The target was the VapC45 PIN-like domain-containing protein from Actinomycetes, or possibly a single domain of it, and the binder was a nanobody of 121 residues.

Target sequence: MRLLLDEDVPMQFVEPIRRLLPGHDVSHVVDLGWKSKKDVHLLRDARQRGFDAILTNDSSQLSSPDECRAIRDSGLHHIRYRQSTKRGLDGLAYALAGVVAAIRPIVEELALEPEQRLVLVREIAVSTRHEVTNPRTDPPAYWPRAQQKRRPRSNK

Starting nanobody: QVQLVESGGGLVQAGGSLRLSCAASGFTSDRYAMHWYRQAPGKEREWVAAIYSKGGSTHYADSVKGRFTISRDNAKNTVYLQMNSLKPEDTAVYYCNVRVKQGDEPVRSYWGQGTQVTVSA

Predicted starting complex, target first:
């Protein structure tokens, strides 16, 4: 399958996505010299070049009837990922994590799908990402030293 | 092993016709899509047409709609591209590509070696 990454997709996403999709083509509009193409022309030209799908940032909702018609008429599968509410590098990390987790199953589903699909990739929801402990003073429960701190029963 | 053999290319005058064939072997899945691409000297490879097993649907690039017809002979596992009203702009190497799902394996993509089409003015 041939996947095009739109201008609003960070260039940092290209290599992780490409490495997850061996046997598929992943291109970015900047690498094609298509930066600054208007959305309508971009979609038509992408289809003409044989792209099957476009990946875009959901930085704003589809609010224009003209944009919706252009997407529908392009015949491209349209994959958008939810913009993170986090700022800076944290936002980038969450968006990338969501796309990385989803892109292989999406491509597997779409590669043989003749009918156009719209796909939304939701932000990864995590409650806890990591635990920090001190091996000497605050070791984790799995650490053997927690058992070595028991008082020996020999005083009985 | 999946193998693709293209044939039917050649030299033809503008306004003429050619039929390209892509014979596929080494897969028995009913889950596939077959594409034709082309690449002119000094240009990027461009998509021409596709036929999907799902729904039997066919798709064409705007530059070839009404002139080219993609079809499949299921008994021969062969895909054809009938090219009518050829123009010098259609001059290119034409490549057959198949995407196939076999059992639980990931979808795989295979390419033929290409066949030259030359359309003289």

The site on the target combined strand residues R2, D25 and R117, helical residues R47 to R49, R104, E108, A111 and L112, and loop residues including M1, G23, H24, G50, D52, E113 and P114. Numbering runs sequentially along each chain and follows no antibody scheme.

All structures and binding outcomes here were computed, and none was measured in an experiment. Each trial made two swaps in the template, the best nanobody up to that point, and was compared with it.

## Trial 1: H35R and Y52F

In the binder's CDR1, H35 grazed target D52, while Y52 in CDR2 lay against target L112, E113 and P114. With H35R and Y52F, the nanobody was predicted to bind far more weakly, and the template was retained.

The variant could not be placed reliably, leaving no new contacts to examine. Phenylalanine lacks the tyrosine hydroxyl, and arginine adds length and charge, but either change could have been responsible.

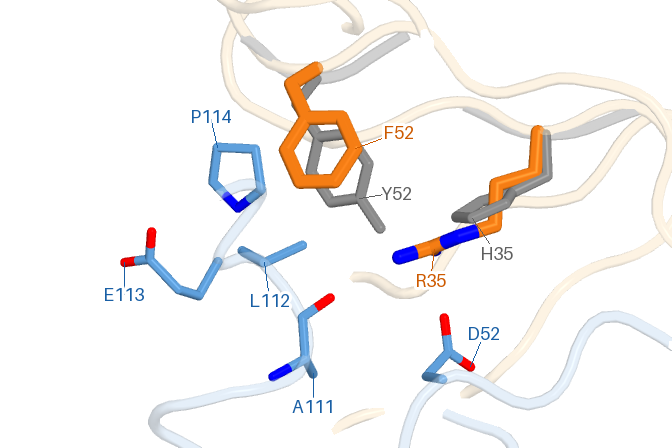
Y52F and H35R overlaid on the template's pose near target D52 and A111 to P114, with old side chains in gray, new ones in orange and target residues in blue. Here and below, any dashes link polar atoms that lie close in one sampled model; the text goes by what most predictions agree on, which may be fewer bonds.

## Trial 2: R99Y and V107I

Both swaps fell in CDR3. Binder R99 formed a salt bridge with target D52 and a hydrogen bond to the backbone of A111. Binder V107 rested against target E108, A111 and L112, with a backbone hydrogen bond to E108. Together, R99Y and V107I were expected to enhance affinity, and the variant became the template.

Y99 gave up the arginine's partners, settling against target M1 and H24 and hydrogen bonding to the M1 backbone. I107 kept the backbone bond and the packing with target E108 and L112. Binder S109 also gained contact with target G23, including a hydrogen bond to its backbone. CDR3 may have benefited from engaging this additional patch, although neither swap could be credited alone.

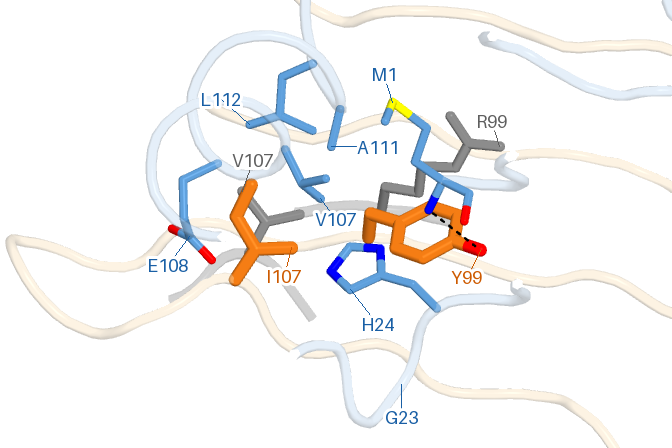
R99Y and V107I, shown with target M1, G23, H24, E108, A111 and L112.

## Trial 3: Y52W and S109W

Tryptophan replaced binder Y52, which covered target L112 to P114, and binder S109, which bonded to the backbone of target G23. The pair was computed to be strongly unfavorable and was discarded.

No dependable binding pose emerged. The larger ring might have crowded either location, and this trial alone could not distinguish them.

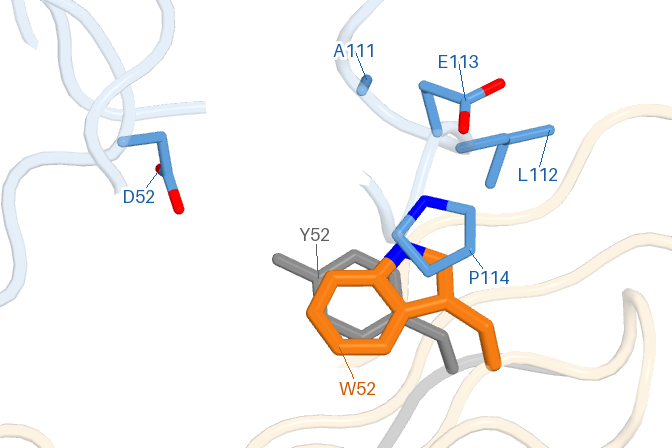
Y52W beside target D52 and A111 to P114.

## Trial 4: Y32M and I107L

Binder Y32, in CDR1, only brushed target L112, whereas I107 sat against target E108 and L112. The swaps Y32M and I107L were expected to reduce affinity, so the template stayed.

Both new residues reproduced the old contacts, and binder K101 even gained packing with target L112. The contacts therefore did not explain the decline. Leucine branches farther from the backbone than isoleucine, so a subtle difference in fit was one possibility.

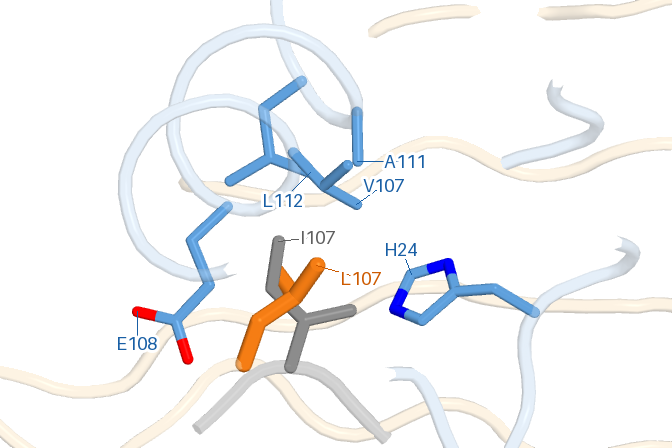
I107L among target H24, V107, E108, A111 and L112.

## Trial 5: S57A and N97K

Binder S57, in CDR2, touched target P114, and N97, at the base of CDR3, had no lasting contact with the target. The variant carrying S57A and N97K was predicted to bind more tightly and took over as the template.

K97 formed a salt bridge with target D25, while A57 kept the contact with P114. Elsewhere in the binder, H59 gained a hydrogen bond to the target's P114 backbone, and Y99 lost its contact with target H24. A long, positive side chain reaching an acidic partner was a plausible source of the gain, though the two swaps were not tested singly.

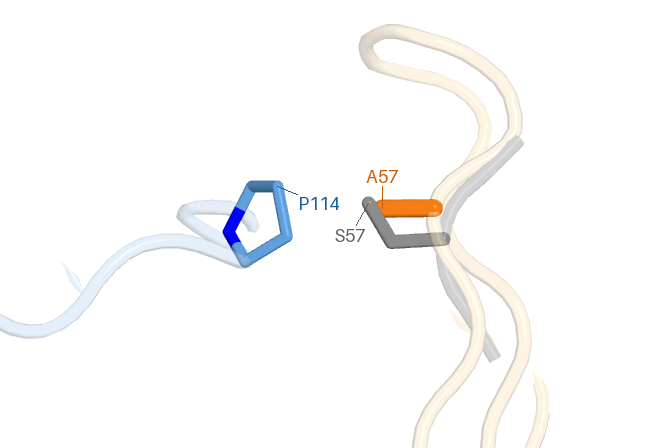
S57A next to target P114.

## Trial 6: K54Y and P106Q

In CDR2, K54 lay along target E113 and P114 and formed a salt bridge with E113, despite the like charge of target R117 nearby. In CDR3, P106 leaned on target R104. Introducing K54Y and P106Q was expected to reduce affinity sharply, and neither was kept.

Y54 made only glancing contact with target P114, and Q106 merely skimmed target P22, R104 and E108. The lost salt bridge and looser packing may both have contributed, and removing proline may also have made CDR3 more flexible.

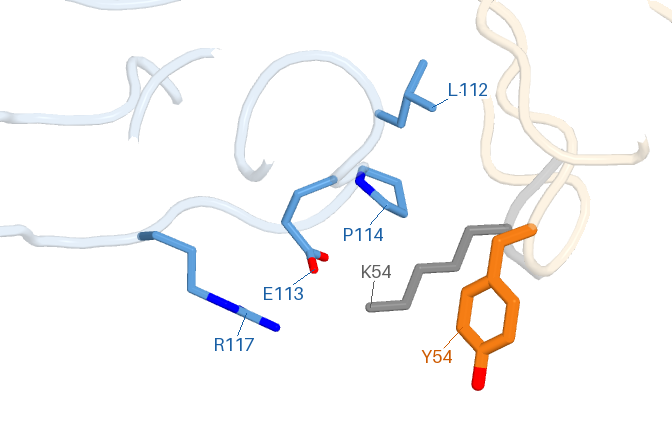
K54Y with target L112, E113, P114 and R117.

## Trial 7: K54R and S109N

Binder K54, the partner of target E113, became arginine, and binder S109, bonded to the target's G23 backbone, became asparagine. Much weaker binding was predicted, and the template was unchanged.

R54 preserved the salt bridge and the P114 contact, and remained near target R117, but no longer packed along E113. N109 touched target G23 without the hydrogen bond. Target H24 lost its contact with binder I107 and regained one with Y99. Keeping a positive charge at position 54 was thus not enough in this pair, perhaps because side-chain shape also mattered or because N109 disturbed CDR3.

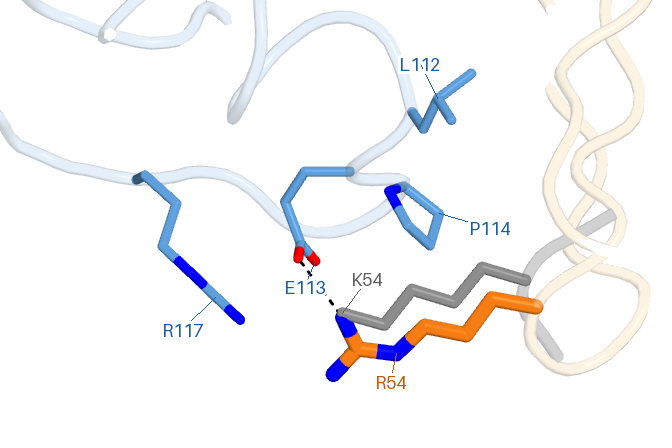
K54R near target L112, E113, P114 and R117.

## Trial 8: A57S and K101R

A57S restored serine at the binder position touching target P114, while K101R replaced the CDR3 lysine that formed a salt bridge with target E108. Predicted affinity was essentially unchanged, and the template was kept.

S57 still touched target P114. R101 maintained the salt bridge, packed against E108 and bonded to its backbone, without any net benefit. Either basic residue seemed to serve here. The apparent indifference to serine or alanine at position 57 also suggested that N97K had mattered more in trial 5.

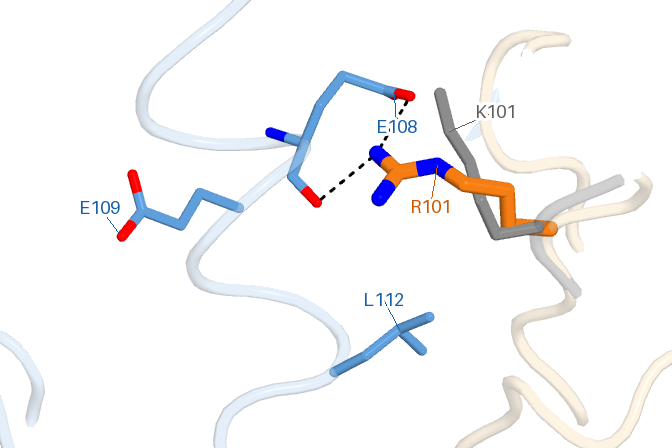
K101R facing target E108, E109 and L112.

## Trial 9: Y32F and Y99P

Two binder tyrosines were replaced: Y32, at the fringe of target L112, and Y99, which rested on target M1. Y32F with Y99P was computed to be highly unfavorable and was not carried forward.

The prediction gave no trustworthy arrangement of the complex. Proline was the likelier cause, since it removes the aromatic ring and constrains the CDR3 backbone, but Y32F could not be excluded.

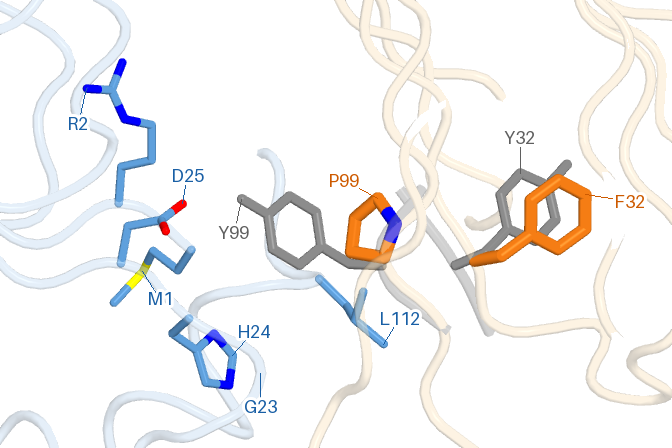
Y99P and Y32F overlaid on the template's pose, with target M1, R2, G23, H24, D25 and L112.

## Trial 10: H35W and I107Y

Binder H35 made slight contact with target D52. Binder I107 nestled among target H24, E108 and L112, holding its backbone hydrogen bond to E108. The nanobody with H35W and I107Y was predicted to bind much more weakly, so the template stood.

W35 only grazed target D52 and A111, and Y107 retained just the L112 contact. Binder Y99 traded target M1 for H24, A111 and L112, while K101 lost its salt bridge with target E108. The added bulk of one or both rings probably displaced CDR3.

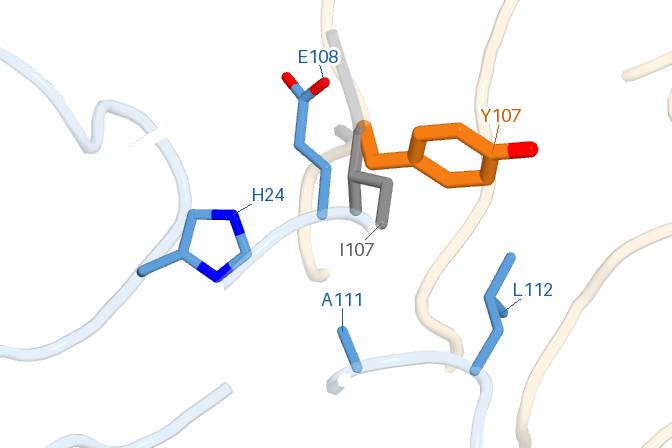
I107Y with target H24, E108, A111 and L112.

## Trial 11: K54N and Y99I

These swaps replaced binder K54, paired with target E113, and binder Y99, lying against target M1. K54N and Y99I were expected to reduce affinity greatly and were set aside.

The shorter, neutral N54 lost the salt bridge and scarcely reached target P114. I99 contacted target L112 instead of M1, and framework residue E44 of the binder parted from target R49. Weakening the hold of CDR2 and CDR3 at once probably accounted for the result.

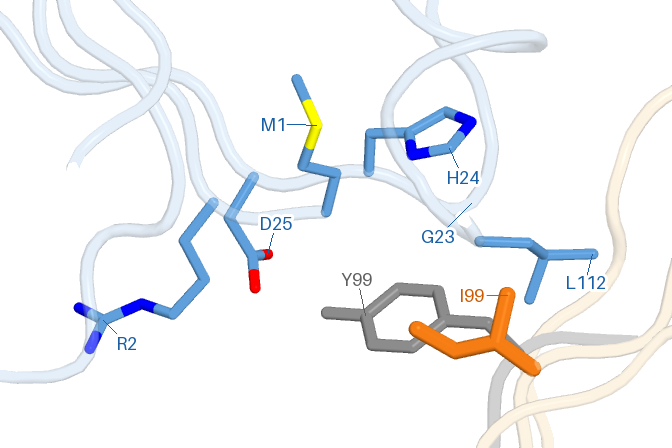
Y99I amid target M1, R2, G23, H24, D25 and L112.

## Trial 12: Y52K and A57R

Within CDR2, Y52 spanned target L112 to P114, and A57 also met P114. Y52K and A57R were computed to be very unfavorable, leaving the template in place.

The variant had no well-defined position on the target. Although target E113 offered a negative charge nearby, long basic side chains may have been poor substitutes for a ring and a small residue against leucine and proline.

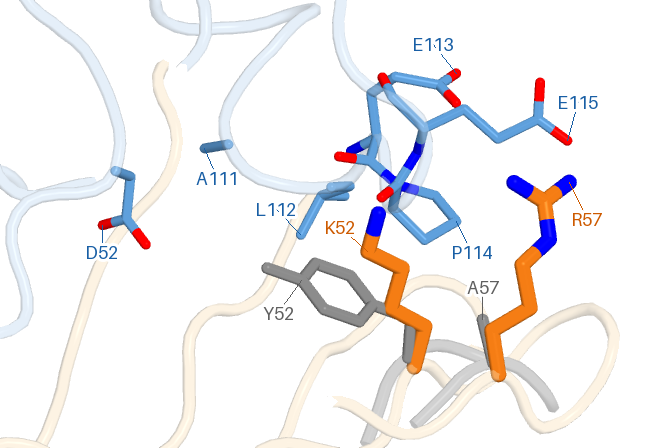
Y52K and A57R overlaid on the template's pose, beside target D52 and A111 to E115.

## Trial 13: Y32D and S109W

Binder Y32, in marginal contact with target L112, became aspartate, and binder S109, bonded to target G23, became tryptophan. The variant was predicted to bind about as tightly as the template, which was retained.

D32 remained peripheral, and W109 exchanged the hydrogen bond for packing against target P22 and G23. Binder R31, H59 and D62 gained contacts with target L112, R47 and Q48, respectively, while binder E44, K97 and Y99 lost theirs with target R49, D25 and M1. These changes may have balanced out. Because W109 was tolerated here, Y52W became the more likely cause of the result in trial 3.

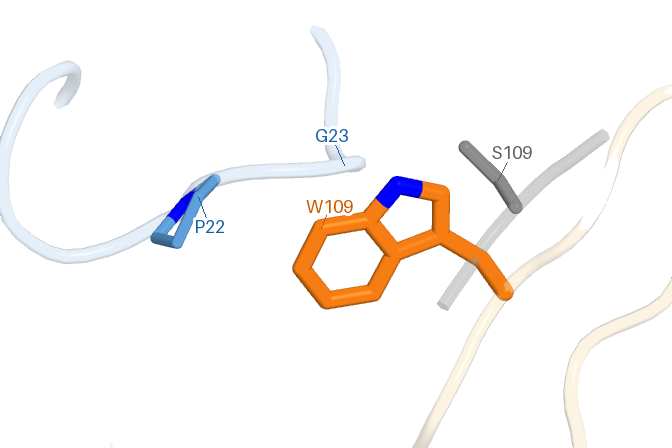
S109W alongside target P22 and G23.

## Trial 14: H59Y and I107Q

Binder H59, in CDR2, hydrogen bonded to the backbone of target P114, and binder I107 contacted target H24, E108 and L112. A large reduction in affinity was expected from H59Y and I107Q, and the pair was dropped.

Y59 kept the bond to target P114. Q107 touched and hydrogen bonded to target E108 but left H24 and L112. Binder K97 and K101 both lost their salt bridges, and E44 lost target R49. New contacts from binder D62, K97 and Y99 to target Q48, G23 and H24 apparently did not compensate. A polar side chain at position 107 may have failed to seat CDR3, although H59Y was not ruled out.

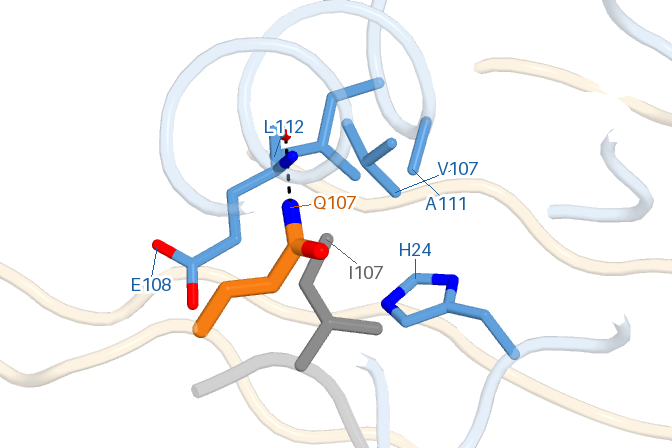
I107Q among target H24, V107, E108, A111 and L112.

## Trial 15: Y99W and P106Y

In CDR3, Y99 lay against target M1 and P106 against target R104. With Y99W and P106Y, binding was predicted to be far weaker, and the template remained.

W99 reached target M1, G23 and H24, and Y106 reached target R104 and E108. However, binder I107 lost target H24, and binder E44 lost target R49. Broader contact by the new rings brought no advantage, possibly because their bulk or the loss of proline altered the loop's shape.

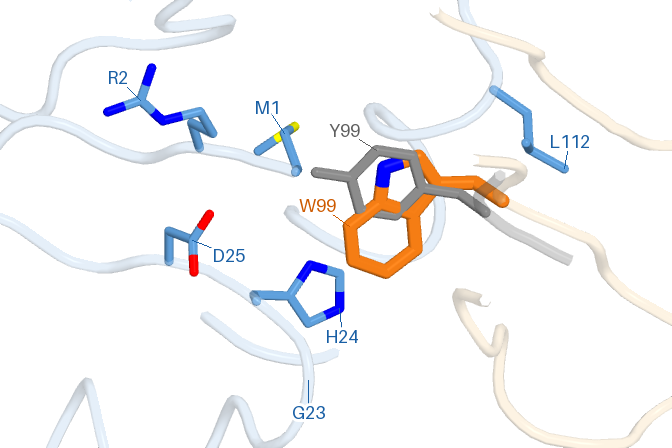
Y99W with target M1, R2, G23, H24, D25 and L112.

## The final design

The best design was the template from trial 5, carrying S57A, N97K, R99Y and V107I. It was predicted to bind far more tightly than the starting nanobody, with moderate confidence in the modelled interface.

Final nanobody: QVQLVESGGGLVQAGGSLRLSCAASGFTSDRYAMHWYRQAPGKEREWVAAIYSKGGATHYADSVKGRFTISRDNAKNTVYLQMNSLKPEDTAVYYCKVYVKQGDEPIRSYWGQGTQVTVSA

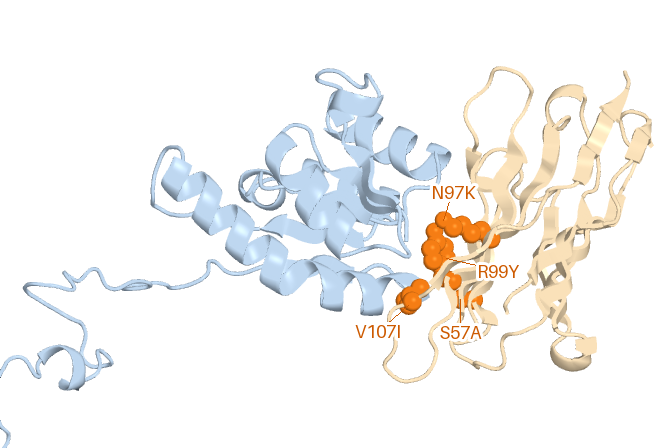
The final complex, with the target in pale blue, the binder in pale orange and the side chains that differ from the start as orange spheres.

## What the target wanted from a binder

In CDR2, the predictions favored tyrosine at position 52 over target L112 to P114, lysine at 54 beside target E113, and a small residue at 57. Binder H59 added a hydrogen bond to the target's P114 backbone. Framework residues Y37, E44 and W47 rested against target R2, R49 and G50, but were never varied.

In CDR3, the predictions favored lysine at 97 for target D25, tyrosine at 99 against target M1, lysine or arginine at 101 for target E108, and proline at 106 against target R104. Position 107 was best served by isoleucine, a compact, branched, nonpolar side chain lying among target H24, E108 and L112. Binder positions 32 and 109 appeared more permissive, at least for aspartate and tryptophan together.

The predictions argued against replacing binder Y52, K54, Y99, P106 or I107, and against bulky residues at position 35. Even close chemical relatives appeared in variants predicted to bind more weakly. Because every swap came paired with another, these preferences remained inferences, but they pointed to side chains that fit the site and matched its acidic residues, rather than to larger ones that simply touched more of it.